Client: Which surface of the DUF736 domain-containing protein from Alphaproteobacteria does this nanobody cover?

Target sequence: MTTLGTFIREADSYTGEFESLTFTPGPARIVPLAARSHANAPNYRVYRGTAEVGAAWDKTTRDGRAYLTVQLDDPTFPRAIECRLVEAGDRFQLIWSRDR

Starting nanobody: QVQLQESGGGLVQAGGSLRLSCAASGHTSNILAMGWFRQAPGKEREFVGAILWSDGSTSYADSVKDRFTISRDNAKNTVYLEMNNLKPEDTAVYYCAALSFDIDDDGELELSDYWGQGTQVTVSS

Structure prediction before any mutation:
């Protein structure tokens, strides 16, 4: 398991920092979108500084706990990174786990 | 499956100090956070503090802020609660808790809470 950042909830947004071996640390925001244009449209846009680097979707575990699925993508990535934002304590952790 | 074992409870005079330990065993690779709760007689269990596994950041209930410190030993999957300047109102059973995740074959996230059996802390005046 790798944590890509730690966030706090601020109103409807999540604010934090990206952290990993390949990312320069820097400000991160996960910002809600006002309305979805279709069922698969993201609920949030993800920023690093002023750059849009991804999108996020509201999800619920089978036992009813809310989390986000987060997709990060950039022209320098060989493919999009799928991760999850999960509440732990009074913070949210952006976790990545290699599938399997 | 995560098993949690607390230790270090006991009787202490007001103003004294005590250190609790919680060792995690079993499937510990997906722990997101560990922390401490307490329950005094006739009261509901209340949050004391937590530490995030990723960056070691801590949070505390206002009633214990600046008196209690949570730390982690990464090599041993052990969390500590250092309690200083103890007061009679800190008397309670202290429980270690862990939050862990799993991703099933369908890609669905599952979150699980694990609890220790508790250790008694008694602060005499």
């Amino acid at each position: 398991m790798t944590t890509l950042g730690t966030f706090i909830r601020e109103a409807d947004s999540y604010t934090g920092e990206f952290e990993s071996l390949t990312f320069t640390p820097g400000p991160a925001r996960i910002v809600p979108l006002a309305a979805r244009s279709h069922a698969n449209a993201p609920n949030y846009r993800v920023y690093r500084g002023t750059a849009e680097v991804g999108a996020a979707w509201d999800k619920t575990t089978r036992d009813g706990r809310a989390y986000l699925t987060v997709q990060l993508d950039d022209p320098t990535f060989p493919r999009a990174i799928e991760c999850r934002l999960v509440e732990a304590g009074d913070r949210f952790q952006l976790i990545w786990s290699r599938d399997r | 499956q995560v098993q949690l074992q607390e230790s270090g409870g006991g009787l202490v005079q007001a103003g004294g100090s005590l250190r609790l330990s919680c060792a995690a065993s079993g499937h510990t690779s997906n722990i997101l956070a560990m922390g401490w709760f307490r329950q005094a007689p006739g009261k509901e269990r209340e949050f004391v503090g937590a530490i995030l596994w990723s960056d070691g950041s801590t949070s505390y209930a206002d009633s214990v802020k600046d008196r209690f410190t949570i730390s982690r030993d990464n090599a041993k999957n052990t969390v500590y609660l250092e309690m200083n300047n103890l007061k009679p109102e800190d008397t309670a059973v202290y429980y270690c808790a862990a939050l862990s995740f799993d991703i099933d074959d369908d890609g669905e996230l599952e979150l699980s809470d694990y609890w220790g059996q508790g250790t008694q802390v008694t602060v005499s005046s």

Consultant: It covers mostly strands, with nonpolar patches at target M1, V86, A88 and I95 and basic residues at R62, R65 and R84. Numbering is sequential along each chain, not by an antibody scheme. All structures and binding outcomes here are predicted, not measured.

Client: What do the binder mutations A33W, L52W and L109Y do?

Consultant: In CDR1, A33 grazes target A88. L52 in CDR2 rests on target A88, R91 and Q93, and L109 in CDR3 on T61, Y67 and R84. Predicted affinity increases, and this becomes the working design. In a shifted pose, W33 meets target A88 and hydrogen-bonds to the E87 backbone, W52 spans V86 through A88, F92 and Q93, and Y109 reaches D99. Broad rings probably suit this strand surface, though credit is shared.

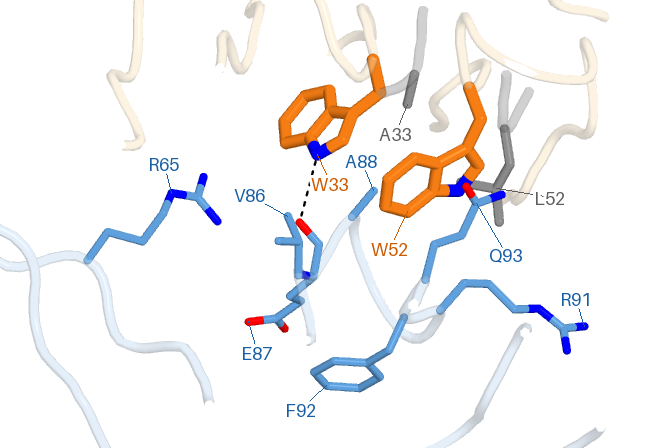
L52W and A33W near target V86, E87, A88 and Q93, with old side chains gray, new ones orange and target residues blue. Dashes in these pictures mark polar contacts in a single prediction; the text counts only contacts that most of the models share.

Client: How about D55H with E108K?

Consultant: D55 only brushes target Q93, and E108 only brushes R100. The variant is a much poorer predicted binder. H55 hydrogen-bonds to target T3 and Q93, but binder S54 loses its bonds to both, and K108 finds no lasting partner. Histidine may simply displace its neighbor, while lysine may be unwelcome near the target's arginines.

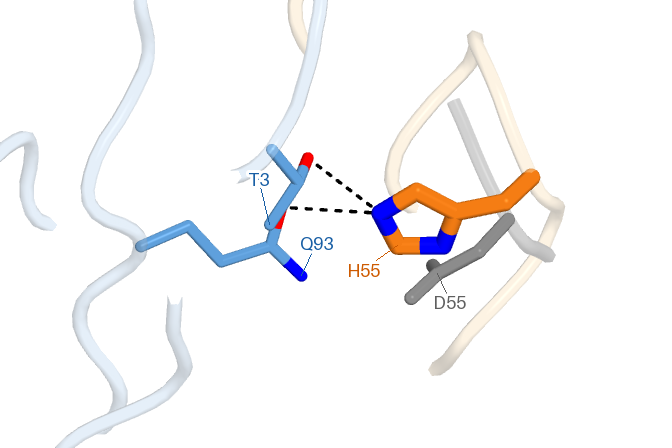
D55H beside target T3 and Q93.

Client: And L99V, E110D and D113G in CDR3?

Consultant: L99 leans on target R65, which forms a salt bridge with binder D113. E110 touches target T61 and hydrogen-bonds to the R62 backbone. The combination is computed to be highly unfavorable. No reliable placement emerges, so I can only infer that shortening all three undermines the hold around R65.

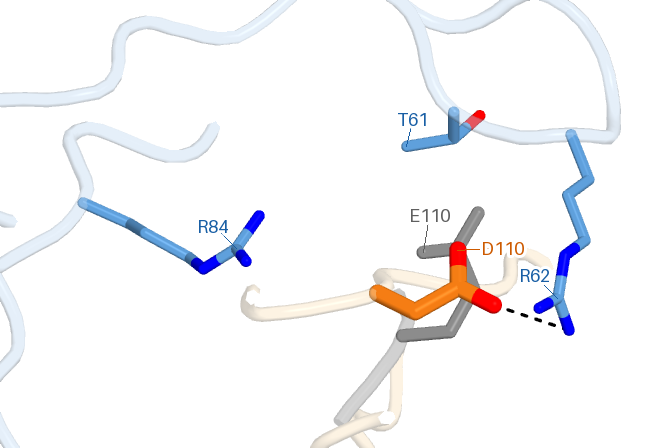
E110D with target T61, R62 and R84.

Client: What happens with W52I and Y109L?

Consultant: W52 covers target V86 through A88, F92 and Q93, while Y109 touches D99. Predicted affinity decreases. The pose moves, I52 keeps only target A88 and Q93, and L109 turns to T61 and Y67. Binder W33 also loses its backbone bond, suggesting that the aromatic residues support one another.

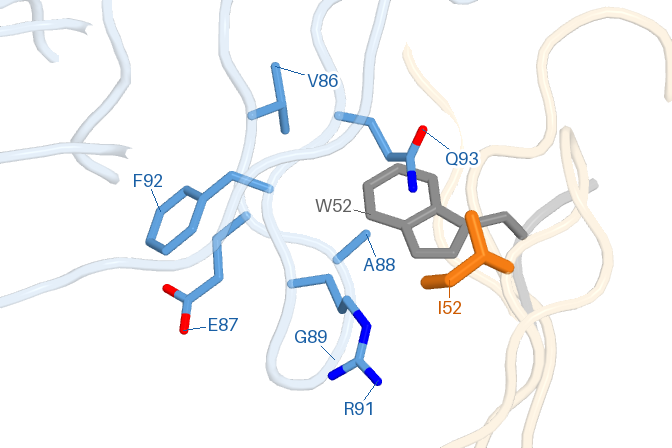
W52I against target V86, E87, A88, F92 and Q93.

Client: What about L32V and S57R?

Consultant: L32 contacts target M1, and S57 hardly reaches Q93. This is a better predicted binder, so both mutations join the working design. V32 fits against target M1 and I95, while R57 lies along T6 and forms a salt bridge with E19. Snugger nonpolar contact and charge pairing could each contribute.

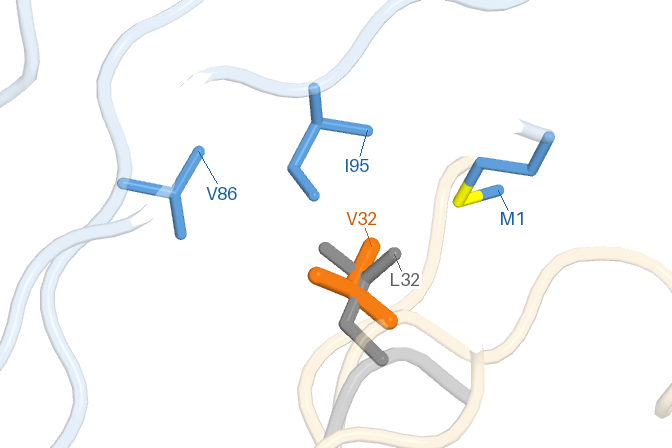
L32V near target M1, V86 and I95.

Client: Suppose we combine D106P, Y109L and L111I.

Consultant: D106 has no persistent partner, Y109 rests on target D99 and R100, and L111 on Y67 and R84. The variant is far inferior by the score. P106 stays unengaged, L109 bonds through the backbone to target R84, and I111 adds T61 and V86. Losing the tyrosine's contacts, or stiffening the loop with proline, may outweigh those gains.

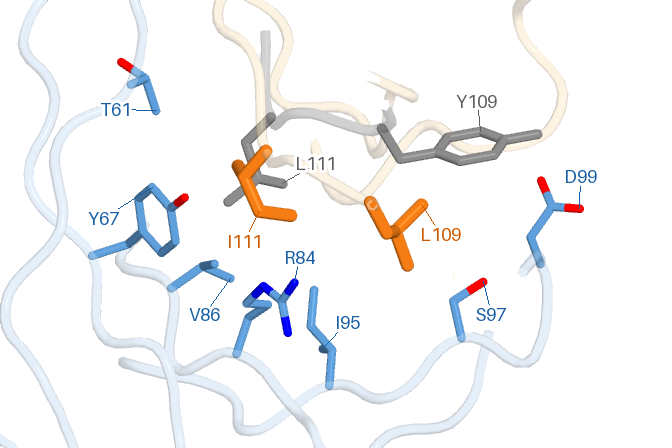
L111I and Y109L among target T61, Y67, R84, V86 and D99.

Client: And Y109L with L111I, without the proline?

Consultant: Again Y109 starts on target D99 and R100, and L111 on Y67 and R84. Predicted affinity decreases sharply, so the loss does not require proline. The binder repositions, with L109 on target Y67 and R84 and I111 on T61, R65 and V86. Binder W33 loses its bond to target E87, so changes in CDR3 seem to unsettle other loops.

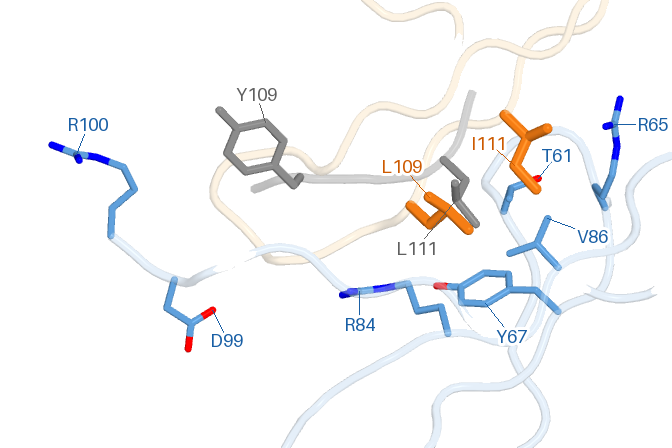
L111I and Y109L with target T61, R65, Y67, R84 and V86.

Client: What if Y109L is paired with E110D?

Consultant: Besides Y109's hold on target D99 and R100, this alters E110's contact with T61 and the R62 backbone. The pair is computed to be strongly unfavorable. D110 gains a salt bridge to target R62 and L109 meets Y67 and R84, but the pose shifts and binder W33 again loses its bond. The new charge pair apparently cannot compensate.

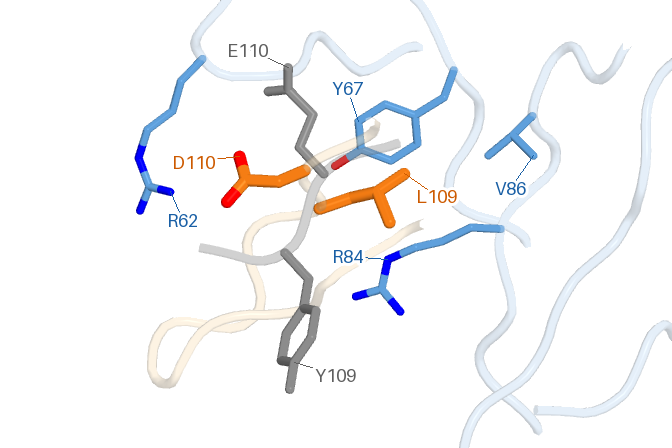
Y109L and E110D near target R62, Y67 and R84, with the old binder laid onto the new pose.

Client: How do W52I and R57K fare?

Consultant: W52 lies across the target strands around A88 and Q93, and R57 engages T6 and E19. The result is a far poorer predicted binder, with no dependable bound arrangement. Lysine preserves the charge, but that is apparently insufficient with isoleucine at 52.

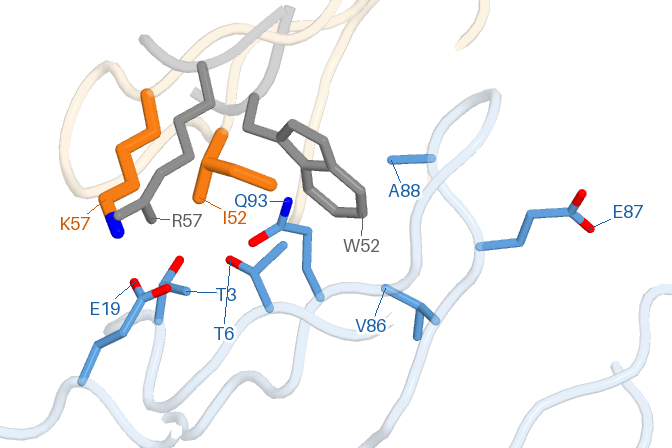
W52I and R57K with target T6, E19, A88 and Q93.

Client: And W52I with R57S?

Consultant: The same contacts are at stake, W52's around target A88 and R57's with T6 and E19. Predicted affinity again decreases steeply, and the placement is too uncertain to interpret. The shared loss of tryptophan is a plausible cause, although both variants also remove the arginine.

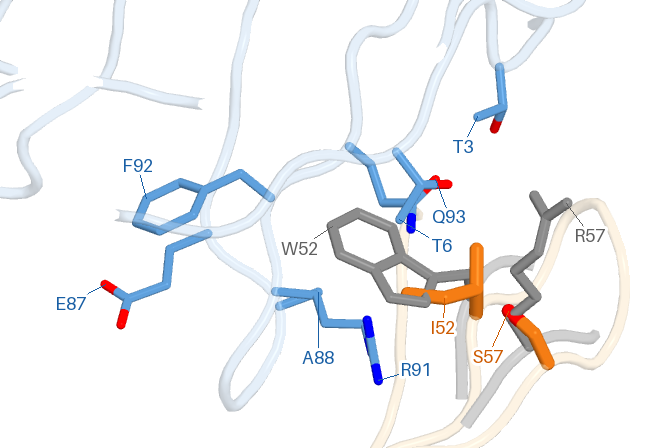
W52I and R57S with target T6, A88, F92 and Q93.

Client: What do F101L and I103E do?

Consultant: In CDR3, F101 touches target M1 and R84, while I103 has no stable contact. The variant is superior by the score and becomes the working design. L101 keeps both partners and adds target R100, which also gains a hydrogen bond from binder N30. E103 remains unengaged. Leucine may fit better, or the added negative charge may suit the basic surroundings.

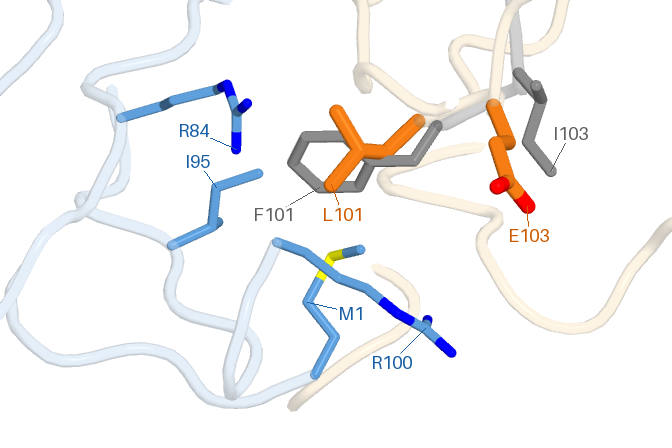
F101L and I103E near target M1, R84, I95 and R100.

Client: How about restoring the starting residues with W52L and R57S?

Consultant: W52 still spans target V86 through A88, F92 and Q93, and R57 holds T6 and E19. The reversion is computed to be very unfavorable. L52 retains only target Q93, S57 just skims R91, and binder F47 leaves target A88. The smaller side chains probably leave this surface poorly covered.

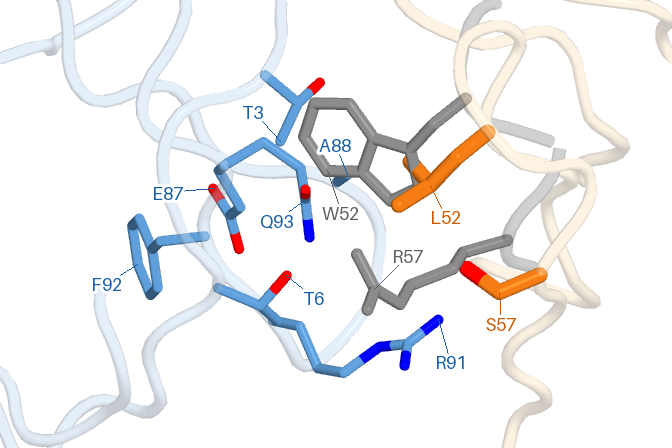
W52L and R57S with target T6, A88, R91 and Q93.

Client: And L99F with L101N?

Consultant: Binder L99 contacts target R65, and L101 sits against M1, R84 and R100. This is a poorer predicted binder. F99 extends to target T61 and V86, but N101 makes only glancing contacts and binder E110 loses its hold on target T61 and R62. The ring may crowd E110, and polar asparagine may be a weak substitute beside methionine.

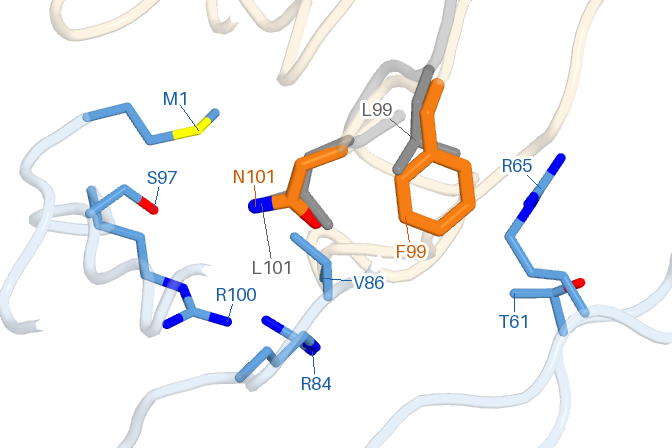
L99F and L101N among target M1, T61, R65, R84 and V86.

Client: What follows from W52I, W53S and Y109L?

Consultant: W52 covers the target's A88 patch, W53 has no regular partner, and Y109 touches target R100 and bonds through the backbone to R84. Predicted affinity decreases greatly. I52 reaches only target Q93, S53 stays unengaged, and L109 keeps the backbone bond but loses R100. Reduced aromatic coverage is a likely reason, though W53 might also support its loop.

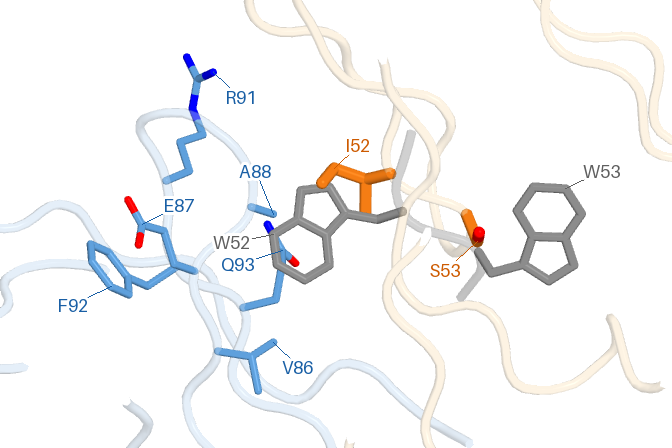
W52I and W53S near target V86, A88, F92 and Q93.

Client: What about W52S and S59L?

Consultant: W52 bridges the target strands carrying V86 and Q93, and S59 sits against R91. The variant is markedly inferior by the score and yields no trustworthy complex. Serine presumably cannot fill the tryptophan's space, and the effect of L59 cannot be separated.

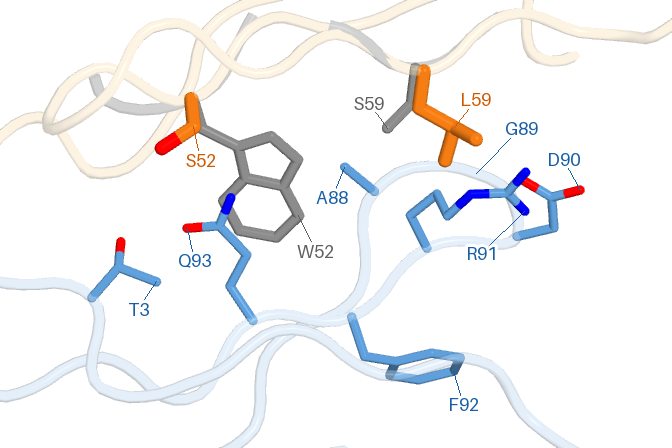
W52S and S59L near target A88, R91 and Q93, with the variant laid onto the earlier design's pose.

Client: And S54F, D55H and Y109E?

Consultant: S54 hydrogen-bonds to target T3, D55 bonds to Q93 near the like-charged E19, and Y109 engages R84 and R100. Together they are computed to be highly unfavorable. F54 contacts target M1 through T3 and I95, H55 touches T3 and bonds to Q93, and E109 forms a salt bridge with R84. These attractive contacts do not explain the result, though binder W52 slips off target F92, as in the earlier D55H variant.

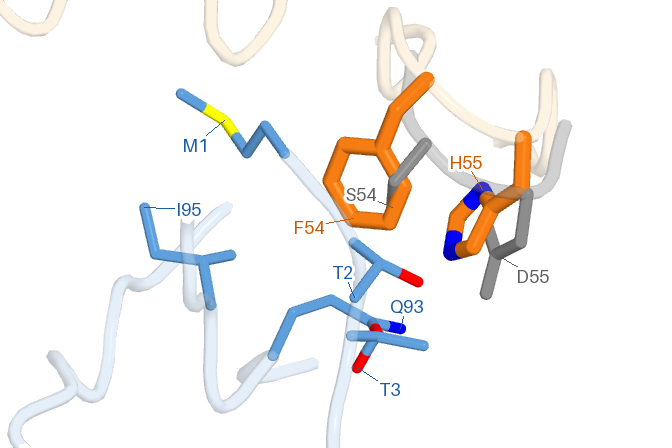
S54F and D55H with target M1, T2, T3, Q93 and I95.

Client: How do V32S, W52F and L111G compare?

Consultant: V32 rests on target M1 and I95, W52 on the A88 patch, and L111 on Y67, R84 and V86. The variant is a much poorer predicted binder. S32 and G111 scarcely reach the target, while F52 meets A88, R91 and Q93 but misses V86, E87 and F92. Losing nonpolar bulk at all three sites probably loosens the fit.

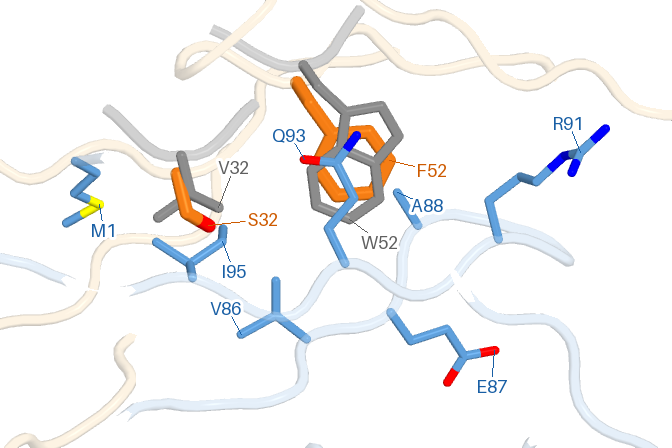
W52F and V32S near target M1, V86, A88, Q93 and I95.

Client: Which design comes out best overall?

Consultant: The working design carrying L32V, A33W, L52W, S57R, F101L, I103E and L109Y. It is a far better predicted binder than the start, with a confidently modelled interface.

Its sequence is: QVQLQESGGGLVQAGGSLRLSCAASGHTSNIVWMGWFRQAPGKEREFVGAIWWSDGRTSYADSVKDRFTISRDNAKNTVYLEMNNLKPEDTAVYYCAALSLDEDDDGEYELSDYWGQGTQVTVSS

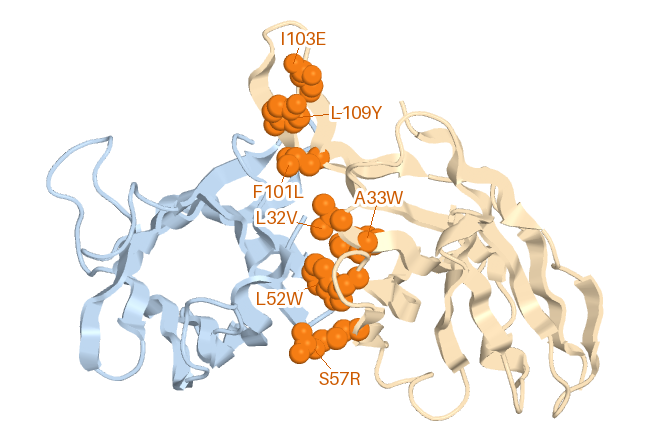
The whole final complex, with the target pale blue, the binder pale orange and side chains that differ from the start as orange spheres.

Client: So what does this target want from a binder?

Consultant: The predictions favor tryptophans at binder positions 33 and 52, with F47 alongside, over the target surface around A88. They favor aliphatic residues at 32 and 101 by target M1, leucine at 111 against Y67 and V86, and tyrosine at 109 near R100. Around these, binder S54 bonds to target T3, R57 pairs with E19, E110 bonds to the R62 backbone, and D113 pairs with R65.

They disfavor replacing W52 or Y109, histidine at 55, and shortening the acidic side chains at 110 and 113. Every variant changes several positions, so these preferences are inferred from combinations. A new salt bridge or extra contact often fails to raise predicted affinity when established contacts are lost with it.